# An antibody Fv against a Muribaculaceae helix-turn-helix domain-containing protein

Target sequence: MRKFKGVAEPLGTGLSHEETLLLLNAGYDVGEIAATKGIKERTVYGHIAGLIRDDKLSDFSSVITREQYLRVMAVAKENPEEMYTILADEMPPGLPGVALAISDYLLRQKDK

Starting Fv: VH: QVQLQESGPGLVKPSETLSLTCTVSGFPVDFHNSHWVRQAPGKGLEWLGVILLTGNTHYNTPFTSRLTISVDTSKNQFSLKLSSVTAADTAVYYCARAINGAFDHWGQGTLVTVSS VL: EIVLTQSPDFQSVTPKEKVTITCRASQSVDTNLHWYQQKPDQSPKLLIKHAMFRASGIPSRFSGSGSGTDFTLTINSLEAEDAATYYCQQGYSRITTFGQGTKLEIK

Modelled complex:
């Protein structure tokens, strides 16, 4: 369970996720955020997935490469039920969770 | 090294279709969100719409019936068509790239005059 | 639609003085509020992204603050080249909007 010290309101993403968003908006990449916060890159990717699910991050070019994004879209089209498993063989730990969040976000945009 | 450049006719007759192209270098159009913004002479900035990296579009409410934004990935270009123009559509038209909602790169702008 | 209202519309300012421009959103935009400078016959230039972060190459005399609905752009020691029109813009909604602009002139 994540502790919300000093936060005026509890949020679905929490204080640590908002700190990651702050660093992303400042122009830091995942490795730099991980080093700055003293956490693993997998954890930073977890924050990013949560931010995408909460509609707080919608431009993915700072998080994944274009080749990774195109791979996510191909898997989502052809094998949506196996997407995490397929991408876990191809991507760093944590990035498949971001890919699922991206795919879900894009589907929600189409339905609006 | 990111660059955007608008091109198209500078004069369009009323009731016709305004058509512009933005040529992009330094990023792929199918991996960033690409926007059109205009500015009538002496006026403020007006957002027209976006084509998302997925190909989905969103248009500002006054333009939903007249505006089409499209992409040509083979040329790394995206385009604007605005139908049934009037003098009120006279403006400088900008293409722009957004990163997380901020427009970090803009074209130089092109003036389009709607006149008989 | 999220309406952004800037204040003032126009300001004439002495060099080296502090300038404050405000932007008020009709509903919360969290921190997805950005500031642009536009000089005559030029494209807008991103100054401040996400309420408080200077874009690359922007002098430190420019700063931004705020969240939710109330945002401020500050120029701490105005330079002659800062004469321009300034716009806020929200990227929170799918339909993005700009403020009406603030024209800044040098006395």
């Amino acid at each position: 369970m994540r502790k919300f010290k000093g936060v005026a309101e509890p949020l679905g993403t929490g204080l640590s996720h908002e700190e990651t968003l702050l660093l992303l908006n400042a122009g830091y990449d995942v490795g730099e955020i991980a080093a700055t916060k003293g956490i693993k890159e997998r954890t930073v990717y977890g924050h990013i997935a949560g931010l995408i699910r909460d509609d707080k991050l919608s431009d993915f070019s700072s998080v994944i490469t274009r080749e990774q994004y195109l791979r996510v879209m191909a898997v989502a089209k052809e094998n949506p039920e196996e997407m995490y498993t397929i991408l876990a063989d191809e991507m760093p730990p944590g990035l498949p969770g971001v890919a699922l969040a991206i795919s879900d976000y894009l589907l929600r945009q189409k339905d609006k | 090294q990111v660059q955007l450049q608008e091109s198209g006719p500078g004069l369009v007759k009323p009731s016709e279709t305004l058509s512009l192209t933005c040529t992009v270098s330094g990023f792929p159009v199918d991996f960033h969100n690409s926007h059109w913004v205009r500015q009538a002479p002496g006026k403020g900035l007006e957002w027209l719409g976006v084509i998302l990296l997925t190909g989905n579009t969103h248009y500002n409410t006054p333009f939903t019936s007249r505006l089409t934004i499209s992409v040509d990935t083979s040329k790394n270009q995206f385009s604007l068509k605005l139908s049934s123009v009037t003098a009120a559509d006279t403006a400088v038209y900008y293409c722009a790239r957004a990163i997380n909602g901020a427009f970090d790169h803009w074209g130089q702008g092109t003036l389009v005059t709607v006149s008989s | 639609e999220i309406v952004l209202t800037q204040s003032p519309d126009f300001q004439s300012v002495t060099p080296k003085e502090k300038v404050t421009i405000t932007c008020r959103a009709s509903q919360s935009v969290d921190t997805n509020l950005h500031w642009y400078q536009q000089k005559p016959d030029q494209s807008p230039k991103l100054l401040i992204k996400h309420a408080m972060f200077r874009a690359s190459g922007i002098p430190s005399r420019f700063s931004g603050s705020g969240s939710g609905t109330d945002f401020t752009l500050t120029i701490n020691s105005l330079e002659a080249e800062d004469a321009a029109t300034y716009y806020c813009q929200q990227g929170y909604s799918r339909i993005t909007t700009f403020g009406q602009g603030t024209k800044l002139e040098i006395k």

The site on this helix-turn-helix domain-containing protein spans helices and loops. Heavy-chain F31 lies against target S61, I64, T65, R66 and Y69, while heavy-chain P28 rests on R66 and D30 forms a salt bridge with it. Heavy-chain L53 meets target Y69, and heavy-chain T54 meets target L106. Light-chain F53 covers target L22, N25 and A26, with light-chain H50 also against N25.

Numbering is sequential along each chain. All structures and binding changes come from a computational model, not from measurement. Each round modifies the best design so far, called the reference.

## Round 1: heavy-chain D30Q and light-chain F53M

In this variant, the predicted interaction is greatly weakened, and no reliable pose emerges. Glutamine lacks the charge that pairs with target R66, and methionine replaces the flat ring over target L22, N25 and A26. Either loss could be responsible.

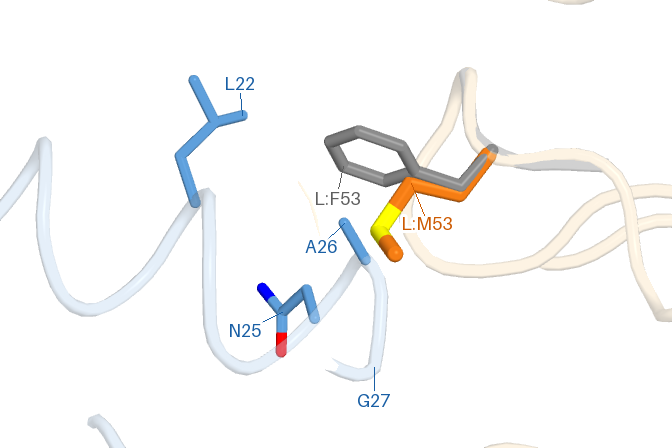
Light-chain F53M is overlaid on the reference pose, with the old side chain gray, the new one orange, and target L22, N25, A26 and G27 blue. Only one of the repeated predictions is pictured each time, with dashes for its possible hydrogen bonds; some don't hold up in repeat predictions, and the text doesn't count them.

## Round 2: heavy-chain L53M and light-chain R94K

The prediction for this pair is improved binding, and both substitutions enter the reference. In CDR-H2, methionine keeps leucine's contact with target Y69 and adds F60, plausibly because an unbranched, polarizable chain adapts well to aromatic rings. The arginine only grazes target Q109 and K112, and its lysine replacement sits near the like charge of K112, which offers no obvious benefit.

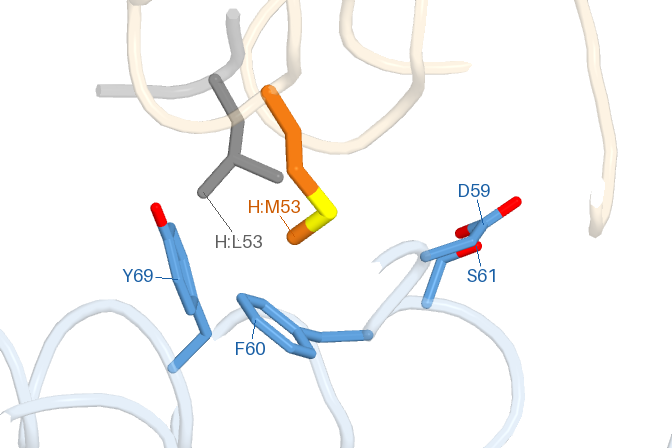
Heavy-chain L53M is shown with target D59, F60, S61 and Y69.

## Round 3: heavy-chain N33Y and M53K

Calculations indicate that these substitutions strongly disfavor complex formation, leaving the pose uncertain. Lysine brings a charge to where methionine lies against target F60 and Y69. Tyrosine may also crowd target S58 and D59, which the smaller asparagine merely brushes.

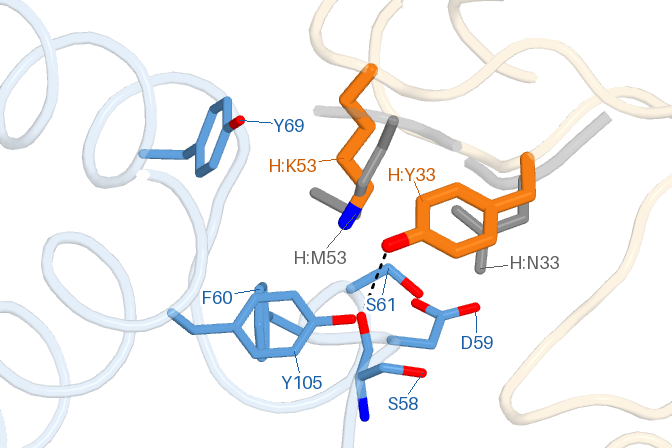
Heavy-chain M53K and N33Y appear with target S58, D59, F60 and Y69.

## Round 4: heavy-chain A98V and light-chain F53Y

This pair is predicted to weaken binding. Valine, like alanine, hardly reaches target D59, although neighboring heavy-chain I99 now settles against it. The light-chain tyrosine retains target A26 but loses L22 and N25, suggesting that the added hydroxyl shifts the ring on this helix.

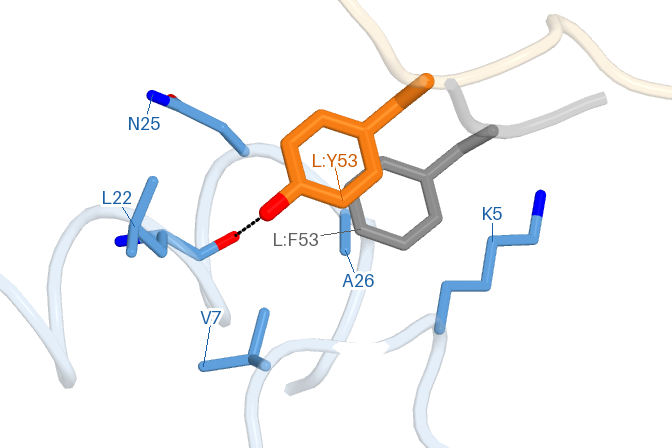
Light-chain F53Y is shown with target K5, V7, L22, N25 and A26.

## Round 5: heavy-chain L52A and H58Y, light-chain T31N

This Fv is expected to bind more tightly and becomes the reference. Tyrosine reaches farther than histidine, turning a glancing contact with target Q109 into a hydrogen bond. Heavy-chain position 52 has no stable contact before or after, light-chain N31 newly brushes target L22, and heavy-chain M53 adds target D59. The hydrogen bond is a plausible contributor, but no substitution is tested alone.

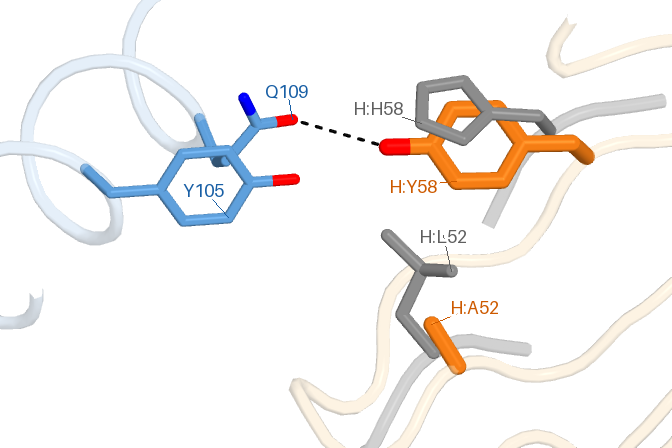
Heavy-chain H58Y and L52A appear with target Y105 and Q109.

## Round 6: heavy-chain F31R and I99Y

With these in place, predicted binding falls steeply, and the model cannot place the Fv reliably. Arginine replaces the ring nestled against target S61, I64, T65, R66 and Y69, and may be repelled by R66. Tyrosine adds bulk where isoleucine only skims target D59 and S61.

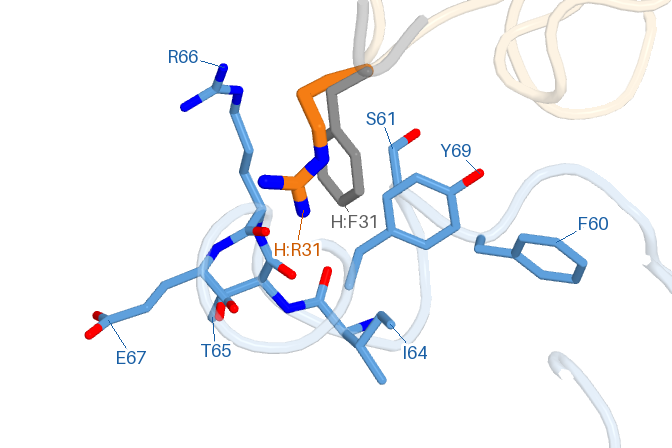
Heavy-chain F31R is overlaid on the reference pose beside target S61, T65, R66 and Y69.

## Round 7: heavy-chain M53T and light-chain N31I

In this variant, the modelled interaction is much weaker, with no dependable pose. Short, branched threonine probably cannot span target D59, F60 and Y69 as methionine does. The light-chain asparagine has little contact to lose at target L22, though isoleucine may carry its own cost.

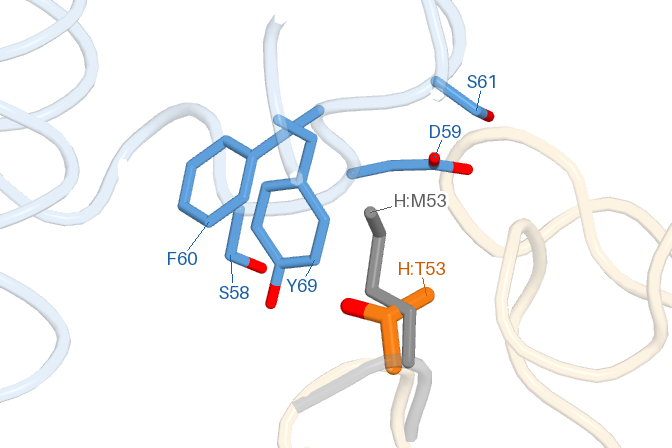
Heavy-chain M53T is overlaid on the reference pose beside target D59, F60 and Y69.

## Round 8: heavy-chain M53N and I99N, light-chain F53L

The prediction here is far weaker binding, and the pose is unresolved. Polar asparagines replace the methionine against target D59, F60 and Y69 and the isoleucine near target D59 and S61. Leucine removes the aromatic face from target L22 and A26. Lost nonpolar packing is a likely cause.

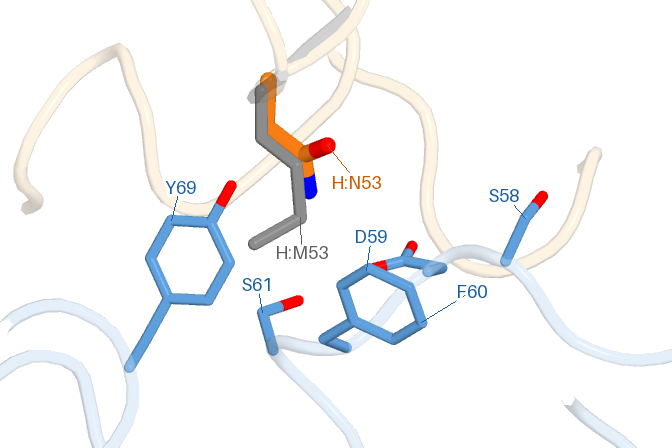
Heavy-chain M53N is overlaid on the reference pose near target D59, F60 and Y69.

## Round 9: heavy-chain P28A and F31G

Calculations indicate that this pair strongly disfavors the complex, and they yield no trustworthy pose. Both original residues rest on target R66, and glycine leaves nothing to fill the surface between target S61 and Y69. Removing proline and adding glycine may also loosen CDR-H1.

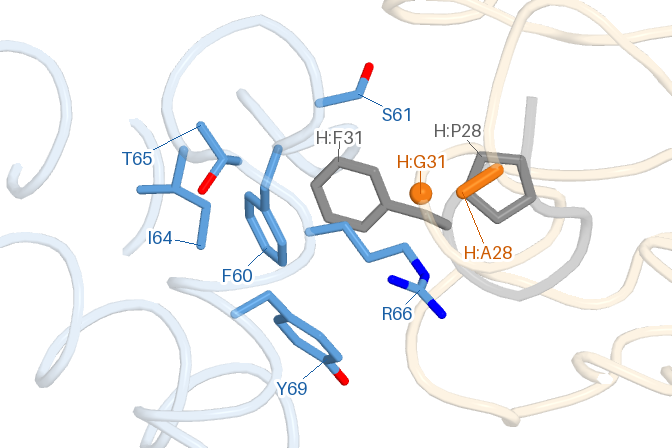
Heavy-chain F31G and P28A appear with target S61, T65, R66 and Y69.

## Round 10: heavy-chain N33K and M53K

These lysines are predicted to weaken binding severely, with no settled pose. Both positions lie near target D59, so a salt bridge might seem available. However, methionine also contacts target F60 and Y69, where the cost of stripping water from a charge could outweigh any attraction.

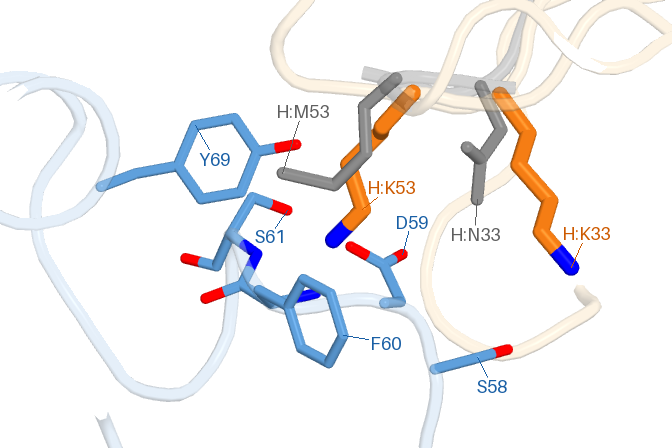
Heavy-chain M53K and N33K are overlaid on the reference pose beside target D59, F60 and Y69.

## Round 11: heavy-chain N33H and T54K, light-chain F53E

This Fv is expected to bind far more loosely, and its placement is uncertain. Charges arrive at nonpolar contacts and probably suit them poorly: lysine where threonine meets target L106, and glutamate where phenylalanine covers target L22 and A26. Histidine alters a marginal contact with target D59.

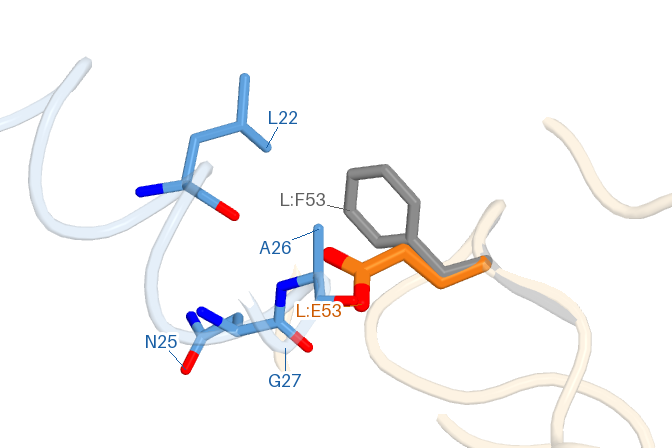
Light-chain F53E is overlaid on the reference pose beside target L22, N25 and A26.

## Round 12: heavy-chain D30Y and F31H

With these in place, computed binding drops sharply and no clear pose remains. Tyrosine cannot reproduce aspartate's salt bridge to target R66. Histidine is aromatic, but its smaller, more polar ring may cover target R66 and Y69 less well than phenylalanine.

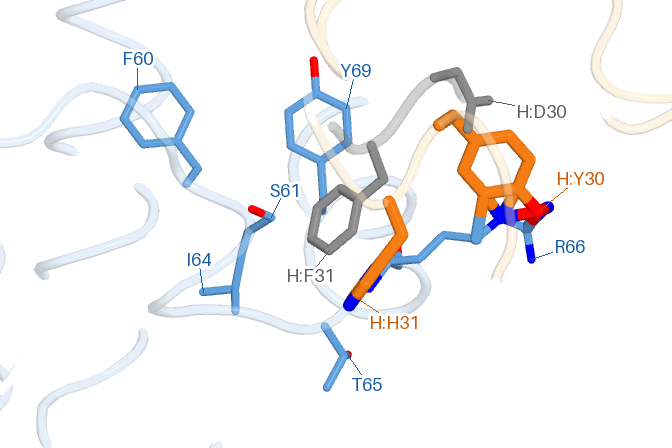
Heavy-chain F31H and D30Y appear with target S61, T65, R66 and Y69.

## Round 13: heavy-chain M53R and N56H

In this variant, the predicted interaction is greatly weakened, without a reliable structure. Arginine, like lysine, puts a charge at methionine's contact with target F60 and Y69, suggesting that length alone is insufficient. Histidine replaces an asparagine that grazes target Q109, and its share is unknown.

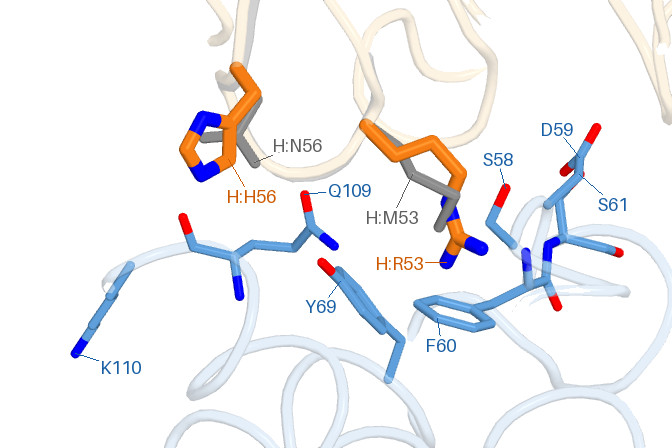
Heavy-chain M53R and N56H are overlaid on the reference pose with target F60, Y69 and Q109.

## Round 14: heavy-chain N56D and A98Y

The prediction for this pair is much poorer binding, with the pose undetermined. Asparagine only skims target Q109, as alanine does target D59, so lost contacts explain little. Tyrosine may be too large for the base of CDR-H3, or the new charge may be unfavorable.

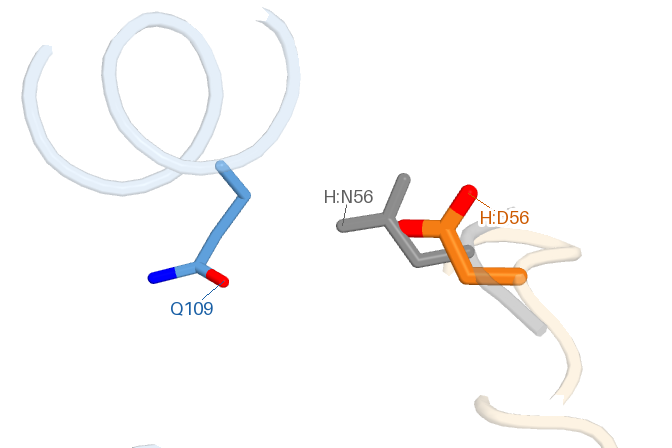
Heavy-chain N56D is shown with target Q109.

## Round 15: heavy-chain N56P and light-chain N31T

Calculations indicate that this pair favors complex formation, and both are carried forward. Proline rests against target Q109, which asparagine hardly reaches. Nearby heavy-chain T54 gains contact with target F60 and hydrogen bonds to Q109, including through the backbone, so proline may steady CDR-H2 in a useful shape. The restored light-chain threonine brushes target N25 instead of L22.

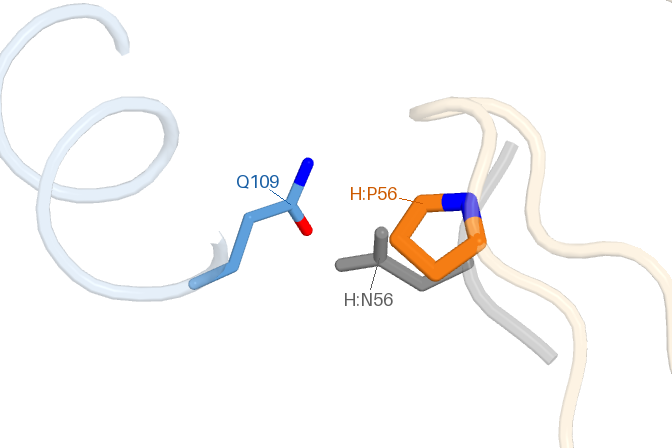
Heavy-chain N56P is shown with target Q109.

## Round 16: heavy-chain F31Y, light-chain T31H and A55W

These substitutions are predicted to weaken binding greatly. Tyrosine keeps phenylalanine's contacts and hydrogen-bonds to the target backbone at I64, T65 and R66. Histidine lies against target L22, while light-chain position 55 still makes no stable contact. Heavy-chain N100 and light-chain K49 gain hydrogen bonds to target N25, and K49 also meets target A26, but light-chain F53 loses N25. These contacts, mostly gains, do not explain the result.

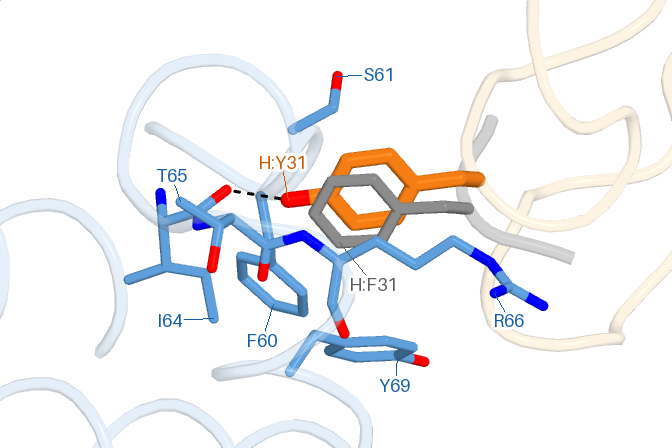
Heavy-chain F31Y is shown with target S61, I64, T65, R66 and Y69.

## The resulting design

The round 15 variant is the best overall, with predicted binding far better than the start. It carries heavy-chain L52A, L53M, N56P and H58Y, and light-chain R94K.

Final Fv: VH: QVQLQESGPGLVKPSETLSLTCTVSGFPVDFHNSHWVRQAPGKGLEWLGVIAMTGPTYYNTPFTSRLTISVDTSKNQFSLKLSSVTAADTAVYYCARAINGAFDHWGQGTLVTVSS VL: EIVLTQSPDFQSVTPKEKVTITCRASQSVDTNLHWYQQKPDQSPKLLIKHAMFRASGIPSRFSGSGSGTDFTLTINSLEAEDAATYYCQQGYSKITTFGQGTKLEIK

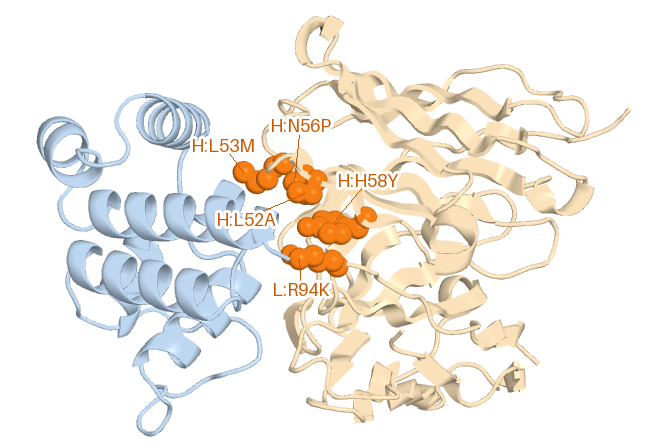
The final complex shows the target in pale blue and the Fv in pale orange, with side chains that differ from the start as orange spheres.

## What the target asks of a binder

Because substitutions come in groups, preferences at single positions are inferences. In CDR-H1, the predictions favor proline at 28 and an acid at 30 against target R66, with phenylalanine at 31 across target S61, T65, R66 and Y69. In CDR-H2, they favor flexible, nonpolar methionine at 53 against target F60 and Y69, threonine at 54 against target F60, L106 and Q109, and proline at 56 on Q109. Heavy-chain Y58 is retained, although its hydrogen bond is not among the final contacts.

On the light chain, they favor phenylalanine at 53 over target K5, L22, N25 and A26. Supporting contacts join light-chain H50 and K94 to target N25 and Y105, and heavy-chain H32 and N100 to target S61 and D59, respectively.

The predictions disfavor variants that put charged or short polar residues at heavy-chain 53, enlarge heavy-chain 33 or 98, remove the salt bridge, or replace either interface phenylalanine, even with tyrosine.